# Substitutions in a minibinder against a DUF538 family protein

The target was a DUF538 family protein from Mesangiospermae.

Target sequence: MASLTVSTKPATGTGAVSKEREGAEVITGAEACYAHSKEMLKSLGFPGGVMPLRGLEECGLVRETGFVWMRQRAPYEHYFSGTGTRVRYDAEVTAYVEDGRMKRMTGVRSKQVMLWVPIVEMSLDGAARDRIYFKSNVGIGRSFPVAAFADEDDEEEEEGEKKDNAADNDASAGNE

Starting minibinder sequence: QSLKESQMDFARKMKDILKNGKDPMLEYEELVANALEEWKGKGEDGEKMEKFLIKMLFIFLEANQ

Predicted structure:
């Protein structure tokens, strides 16, 4: 990882150039993508563990529109112990980001009682922005405390800081 | 069975589980699994059924608290 690779062209495997991806900053490599996506999510107010995609081949961000994509070789399933939910990420996840919100999300599903429920938006909720509301494709959703999604790396520094009082559990995308 | 008939049948069975179920979560899980298998790969109608099941899920979870 001598340097981050930034490109304005679409990633391998996406086919023809999409107008949606024009002007994107593109990063390749799992470690660089994980660090970049985690930093991007944190800059929007989300906990670092809310989208734990460590196997990304490529990710991109169009700063003008907020369009993002995160691509991995194959679908990935993660269990969030903090919410007791299993979440499946398609090989490619896309969304539009803005402060406190990731909307028009694709490629994310939460398993709820045998159903894989598409999650299409997550947003910081409440006056203190200390909860995340995860909206399903049918307009109904559920909130979870931000503390439930703390990243393990961030927890290493927690003893001398505020980290949380109740975030014993791993992060969940709230895909319930 | 038509989409509407299946949806009505599902709702009736869900109501029965909520009212009379001995293990509502397990019984509901089986009901959902059967409906998903029945409508798997049915194009637009399958998609409509899936959305219906997701709506019913939230109703069930709230009522079964």
């Amino acid at each position: 990882m001598a340097s981050l690779t930034v490109s304005t062209k679409p990633a391998t495997g996406t086919g023809a150039v999409s107008k949606e991806r024009e002007g994107a900053e593109v990063i390749t490599g799992a470690e660089a993508c994980y660090a970049h996506s985690k930093e991007m999510l944190k800059s929007l107010g989300f906990p670092g563990g809310v989208m734990p995609l460590r196997g990304l081949e490529e990710c991109g961000l169009v700063r003008e529109t907020g369009f993002v994509w995160m691509r991995q070789r194959a679908p990935y399933e993660h269990y969030f112990s903090g919410t007791g939910t299993r979440v499946r990420y398609d090989a490619e996840v896309t969304a539009y980001v803005e402060d406190g919100r990731m909307k028009r999300m694709t490629g994310v599903r939460s398993k709820q009682v045998m159903l894989w429920v598409p999650i299409v938006e997550m947003s910081l909720d409440g006056a203190a922005r200390d909860r995340i509301y995860f909206k399903s494709n049918v307009g109904i959703g559920r909130s979870f405390p931000v503390a439930a999604f703390a990243d393990e790396d961030d927890e290493e520094e927690e003893e001398g800081e505020k980290k949380d009082n109740a975030a014993d559990n791993d992060a969940s995308a709230g895909n319930e | 069975q038509s989409l509407k008939e299946s949806q009505m049948d599902f709702a009736r069975k869900m109501k029965d589980i909520l009212k009379n179920g001995k293990d509502p979560m397990l019984e509901y899980e089986e009901l959902v699994a059967n409906a998903l298998e029945e409508w798997k790969g049915k194009g637009e109608d399958g998609e409509k059924m899936e959305k219906f099941l997701i709506k019913m899920l939230f109703i069930f979870l709230e009522a079964n608290q």

All structures and binding effects described here were inferred by computation, and none was observed in an experiment.

## V32Y and L61V

The first mutant changed two helices of the starting design, which served as the parent. Binder V32, in helix 2, had rested against target L115, while L61, in helix 3, had only grazed target Q112 and V113.

The pair was predicted to be very harmful and was dropped. No reliable bound arrangement emerged, so there were no new contacts to interpret. Tyrosine may have brought a poorly accommodated hydroxyl, or valine may have been too short, but neither substitution was tested alone.

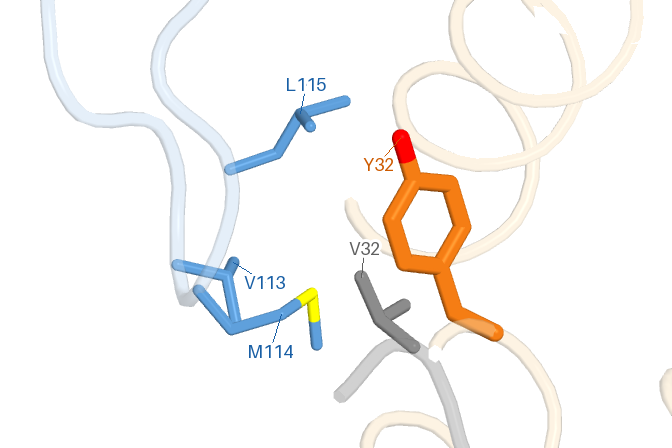
Binder V32Y beside target V113, M114 and L115, with the old side chain in gray, the new one in orange and target residues in blue. Here and below, any dashes link polar atoms that lie close in one sampled model; some don't hold up in repeat predictions, and the text doesn't count them.

## L36P

Proline replaced binder L36, a helix 2 residue that had lain against target M114 and L115. The substitution was predicted to be harmless, though it brought no gain, and the parent stayed.

P36 made no lasting contact with the target. Proline also lacks a backbone hydrogen bond donor and often bends a helix, so its acceptance suggested that the interface depended little on this spot.

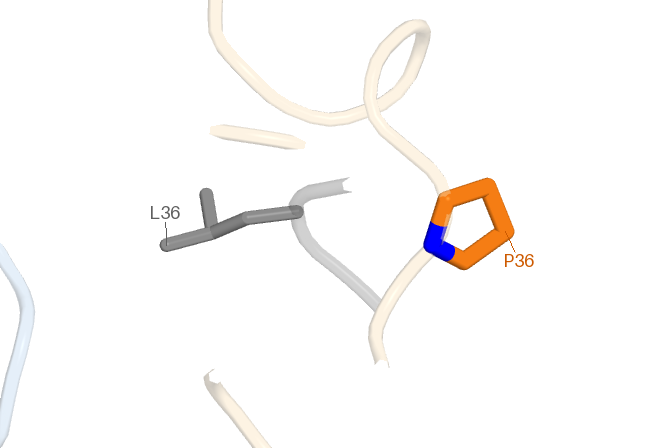
Binder L36P, with the parent superimposed on the new pose and no target residue near enough to be drawn.

## V32I

Binder V32, the helix 2 neighbor of target L115, grew by one carbon to isoleucine. The predicted effect was neutral, and valine was retained.

I32 reached target M114 as well as L115, but binder Y28 lost its contact with target V113. A gain on one part of this hydrophobic stretch may have been canceled by a loss on another.

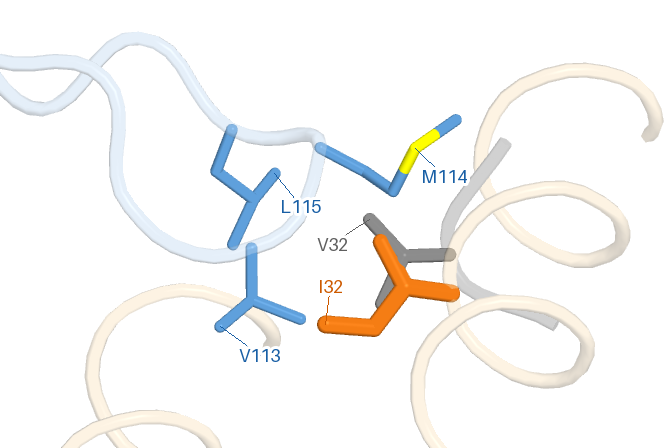
Binder V32I with target V113, M114 and L115.

## M25V and E29Q

Both substitutions lay in helix 2, where binder M25 had brushed target V113 and E29 had packed against it. Together they were predicted to be harmless, and neither was carried forward.

V25 had no steady hold on the target, whereas Q29 touched target V113 and M114. Glutamine keeps the length of glutamate without its charge, so the result suggested that a negative charge was not needed beside these nonpolar residues.

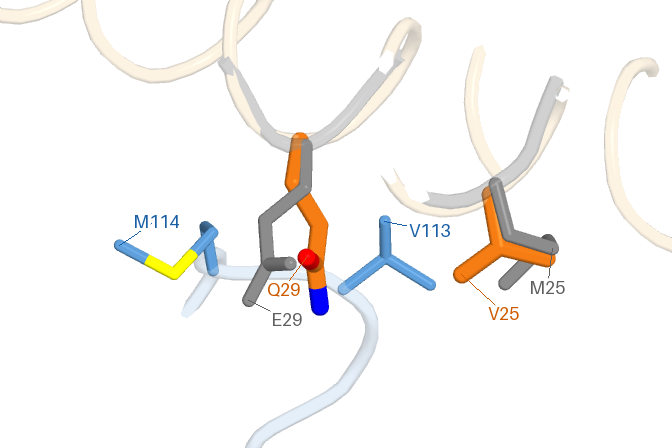
Binder E29Q and M25V with target V113 and M114.

## L57V

In helix 3, binder L57 had sat against target Q112, V113 and L115. Shortening it to valine was predicted to be helpful, and this mutant became the parent.

V57 kept the same partners, and new contacts appeared around it: binder M25 and L61 settled against target V113, and binder F58 reached target Q112. The smaller side chain probably let the helices sit closer to the target. Trimming a residue can improve packing when its bulk has been holding its neighbors away.

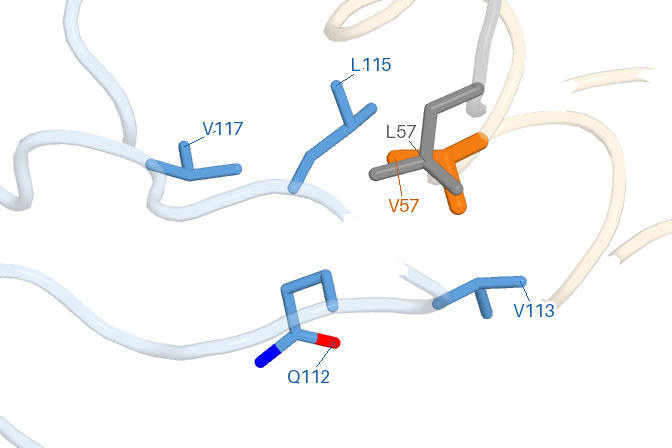
Binder L57V among target Q112, V113, L115 and V117.

## Y28M and K55Y

Binder Y28, in helix 2, had touched target V113, and K55, in helix 3, had touched target V138. Replacing them with methionine and tyrosine was predicted to be helpful, so both substitutions joined L57V in the parent.

M28 stayed on target V113, although binder M25 and E29 lost their contacts with it. Y55 covered target I140 in addition to V138. An aromatic ring plausibly suited these branched hydrocarbon side chains better than a charged lysine did, but the benefit could not be assigned to either substitution alone.

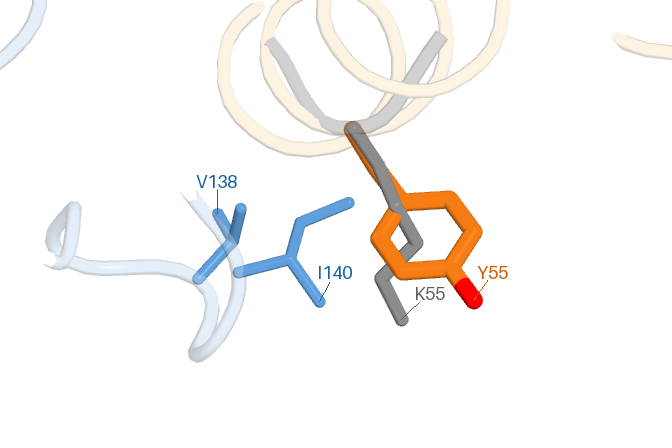
Binder K55Y with target V138 and I140.

## D23N and A33M

Binder D23 lay in a loop with no regular target contact, and A33, in helix 2, had only skimmed target M114. With asparagine and methionine in their places, the predicted effect was neutral and the parent was kept.

N23 remained off the interface. The longer M33 packed against target M114, and binder M25 regained target V113. These additions may have been too peripheral to matter.

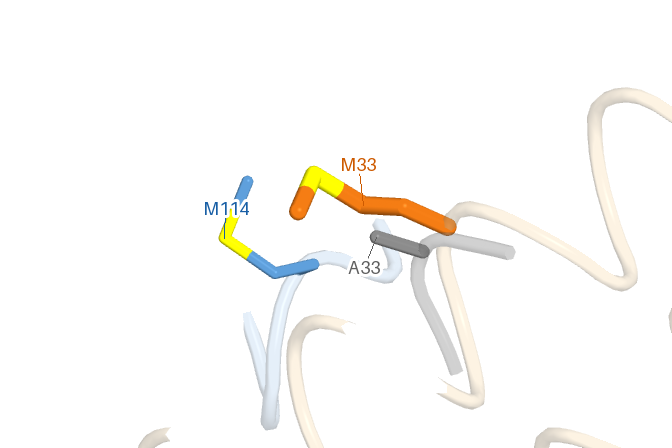
Binder A33M next to target M114.

## E29F and I54Q

In the parent, binder E29 of helix 2 leaned on target M114, while I54 of helix 3 lay against target V117 and V138. Changing them to phenylalanine and glutamine was predicted to be severely harmful, and the mutant was discarded.

The complex could not be modelled with confidence. One likely cause was the polar amide of glutamine, which would find no hydrogen bond partner in the target's valine side chains. The bulky ring at binder position 29 could also have contributed.

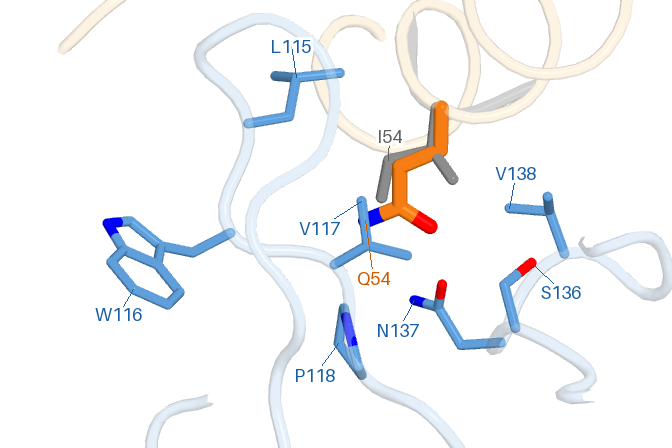
Binder I54Q, with the mutant superimposed on the parent's pose, among target L115, W116, V117, P118, S136, N137 and V138.

## I54L

This mutant exchanged binder I54, which bridged target V117 and V138, for its isomer leucine. The substitution was predicted to be very harmful, and isoleucine stayed.

L54 still touched both valines and added target L115, while binder F58 lost target Q112. Those modest shifts did not readily explain so large a penalty. Leucine branches one carbon farther from the backbone than isoleucine, so the site probably demanded a particular shape as well as a hydrophobic side chain.

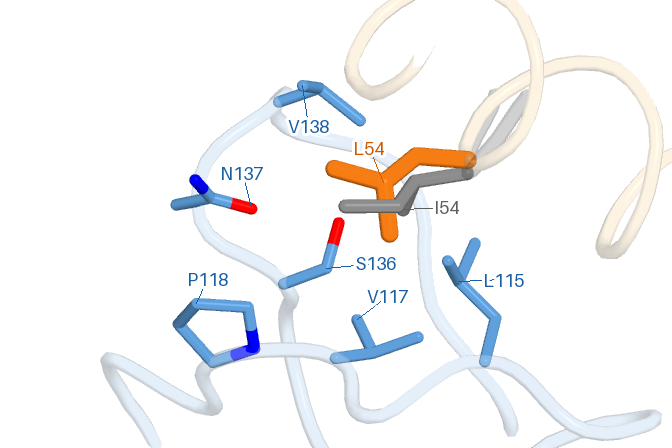
Binder I54L with target L115, V117, P118, S136, N137 and V138.

## D23N and L36K

The binder loop substitution D23N, away from the interface, was now paired with lysine in place of L36, which in this parent touched target L115. The combination was predicted to be harmless and was not adopted.

N23 again made no steady contact. K36 kept target L115 and formed a hydrogen bond to the backbone of target M114. Lysine's hydrocarbon stem could stand in for leucine, while the new bond may have merely replaced one with water.

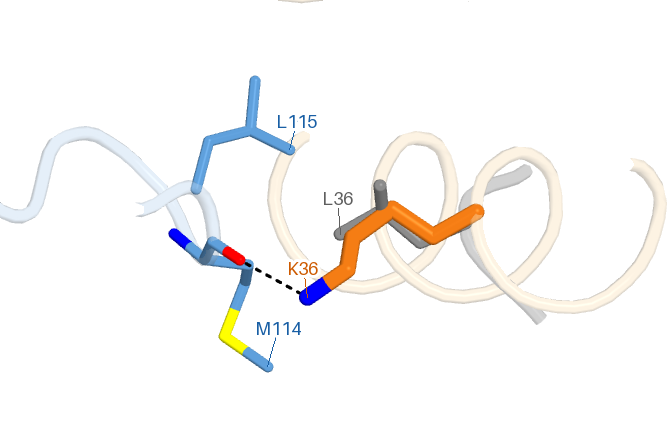
Binder L36K with target M114 and L115.

## L36K and N64L

Lysine again replaced binder L36 beside target L115, this time along with leucine at N64, a helix 3 position that had not engaged the target. Prediction put this mutant level with the parent, which remained in place.

K36 repeated its packing on target L115 and its hydrogen bond to the M114 backbone, and binder M25 picked up target V113. L64 found no partner. The bond had thus appeared in two settings without an evident benefit.

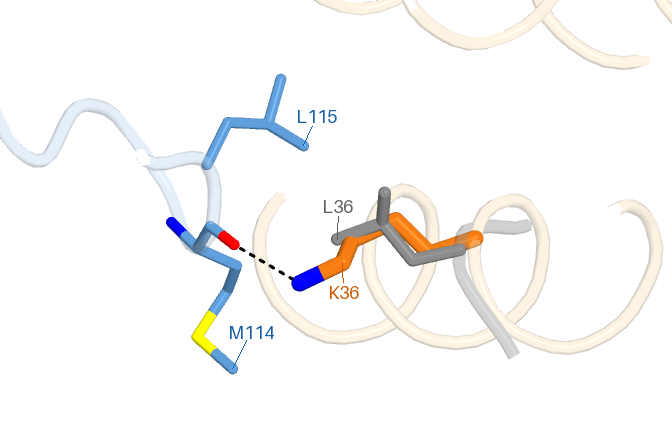
Binder L36K in the mutant also carrying N64L, shown with target M114 and L115.

## Q1P

Binder Q1, in the loop at the start of the chain, had no persistent contact with the target. Proline there was predicted to be harmless, and the parent was unchanged.

P1 was equally uninvolved. At a chain end, the rigid ring presumably had little structure to disturb.

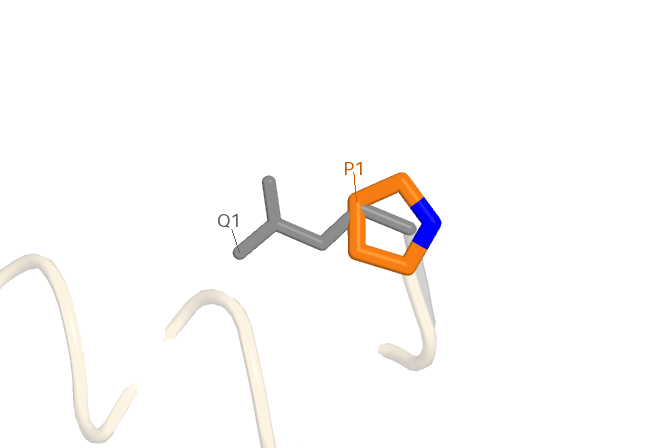
Binder Q1P, with no target residue close enough to appear.

## I59V and L61P

Both substitutions fell in helix 3. Binder I59 had lightly touched target I140, and L61 had rested on target V113 and R142. The mutant was predicted to be highly harmful and was rejected.

Neither V59 nor P61 held a target contact, although binder E29 regained target V113. Proline was the likelier culprit, since it removed the leucine's packing and could distort the helix that carried much of the interface. A contribution from I59V could not be excluded.

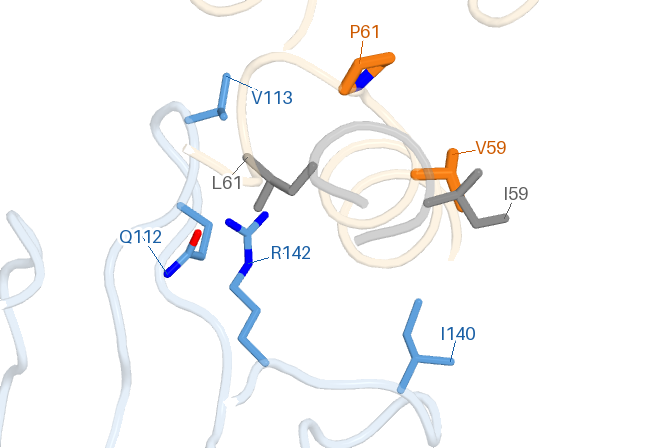
Binder L61P and I59V with target Q112, V113, I140 and R142.

## L36V

Binder L36, in contact with target L115 from helix 2, was shortened to valine. This was predicted to be harmless but no improvement, so leucine was kept.

V36 only just reached target L115. As with proline, giving up packing here had no apparent cost, which supported a minor role for this side chain.

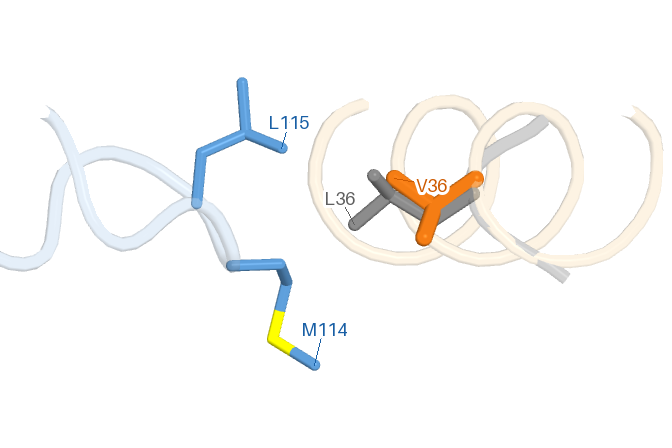
Binder L36V near target M114 and L115.

## I54K

Lysine took the place of binder I54, the helix 3 residue lying against target V117 and V138. The substitution was predicted to be harmful and was not kept.

K54 touched target L115 and V117 but not V138, and binder K51 lost V138 too. A charged, unbranched chain probably filled this site poorly. Yet the penalty was smaller than with leucine, perhaps because lysine could flex, which again pointed to shape rather than polarity alone.

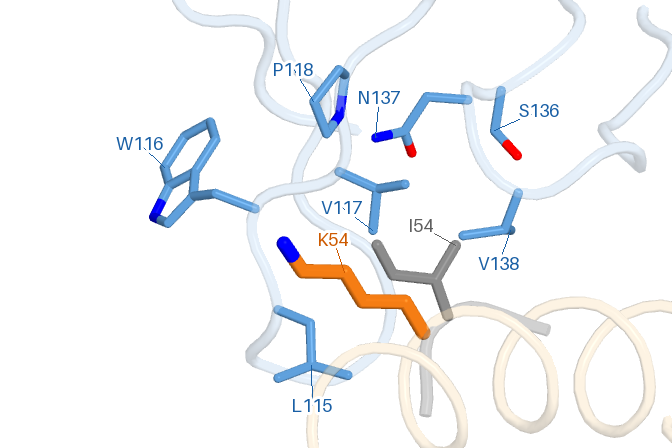
Binder I54K among target L115, W116, V117, P118, S136, N137 and V138.

## V32F and F58Q

Binder V32 had contacted target M114 and L115, while F58, in helix 3, had spread across target Q112, V117, S136, I140, G141 and R142. Phenylalanine at 32 with glutamine at 58 was predicted to be harmless overall, and the parent stood.

Q58 retained only target Q112 and I140, but F32 spanned target V113, M114 and L115. Nearby, binder L36 gained target M114, binder F60 gained target V113, binder E29 moved from M114 to V113, and binder M28 lost V113. Better packing around the new ring may have offset the loss of the old one, though the two effects were not separated.

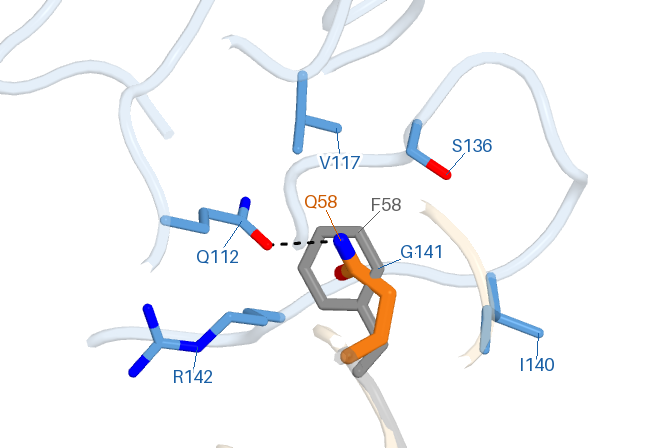
Binder F58Q with target Q112, V117, S136, I140, G141 and R142.

## L36F and F58W

This mutant enlarged binder L36, which touched target L115, and binder F58, which lay across target Q112, V117, S136 and the strand from I140 to R142. The pair was predicted to be strongly harmful and was set aside.

F36 kept target L115, and W58 kept the old partners except target Q112, so the contacts offered little explanation. Tryptophan may have been too large to seat well. Position 36 had accepted varied side chains, but never an aromatic one, so L36F remained a possible cause.

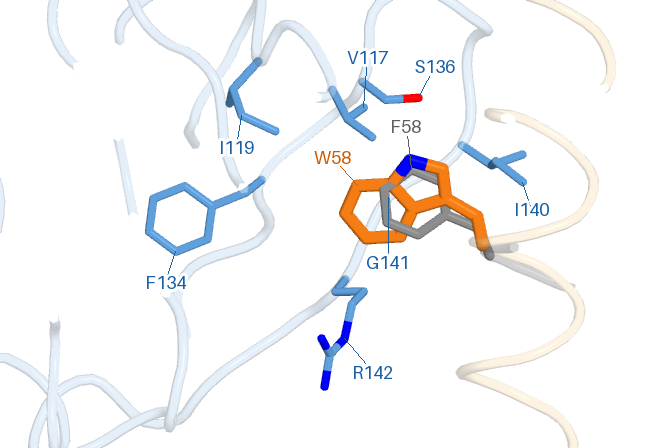
Binder F58W with target V117, I119, F134, S136, I140, G141 and R142.

## A33M

Methionine was introduced on its own at binder A33, the helix 2 residue that had grazed target M114. The predicted effect was neutral, and the parent was retained.

M33 settled against target M114, and binder M25 and E29 both regained target V113. As in the mutant that included D23N, extra contact along this target loop did not translate into better predicted binding.

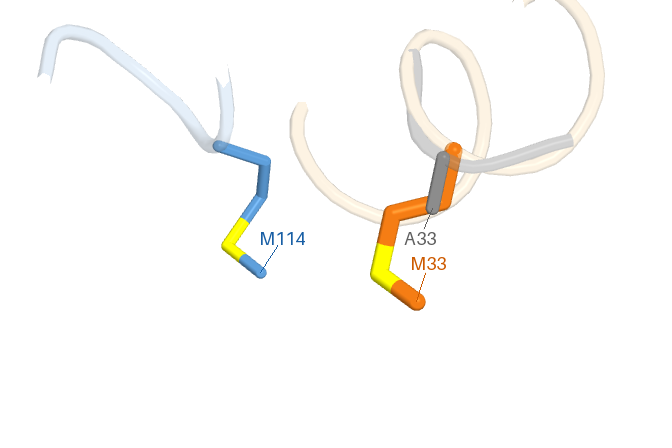
The single binder substitution A33M with target M114.

## The final design

The best design was the parent carrying L57V, Y28M and K55Y. It was predicted to be far better than the starting minibinder, and its interface was modelled with confidence.

Final sequence: QSLKESQMDFARKMKDILKNGKDPMLEMEELVANALEEWKGKGEDGEKMEKFLIYMVFIFLEANQ

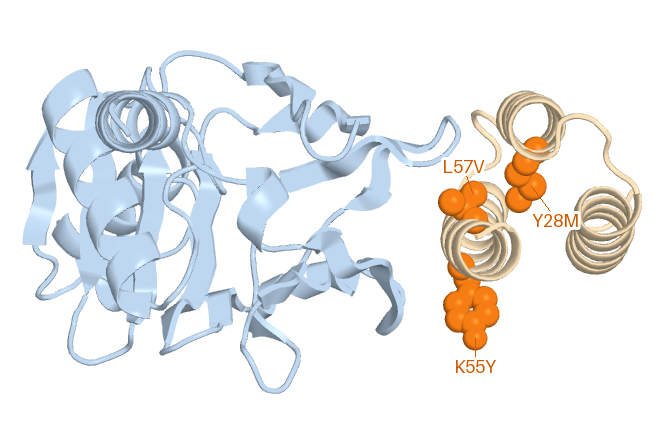
The whole final complex, with the target in pale blue, the binder in pale orange and the side chains that differ from the start as orange spheres.

## What this target wants from a binder

The predictions favored closely fitted, mostly nonpolar packing against two target segments, Q112 to V117 and S136 to R142. Binder helix 3 bridged them. It did best with isoleucine at 54 against target V117 and V138, and with the compact valine at 57 against target Q112, V113 and L115. Binder F58 spanned both segments, although glutamine was tolerated there when V32F accompanied it. Binder K51, L53 and L61 completed this face. Tyrosine at 55, over target V138 and I140, was favored jointly with methionine at 28 on target V113.

Binder helix 2 covered target V113 to L115 through M28, E29, V32 and L36, and it was more forgiving. Position 32 accepted valine or isoleucine, and position 36 accepted shorter or charged side chains. Added packing or a backbone hydrogen bond at target M114 brought no predicted gain.

The clearest thing to avoid was replacing binder I54, even with leucine. The predictions also disfavored both mutants that replaced L61, including the one with tyrosine at 32, and the combined enlargement of positions 36 and 58, though these warnings came from paired substitutions. Overall, they favored side chains of suitable shape at the center of the interface over additional contacts at its edge.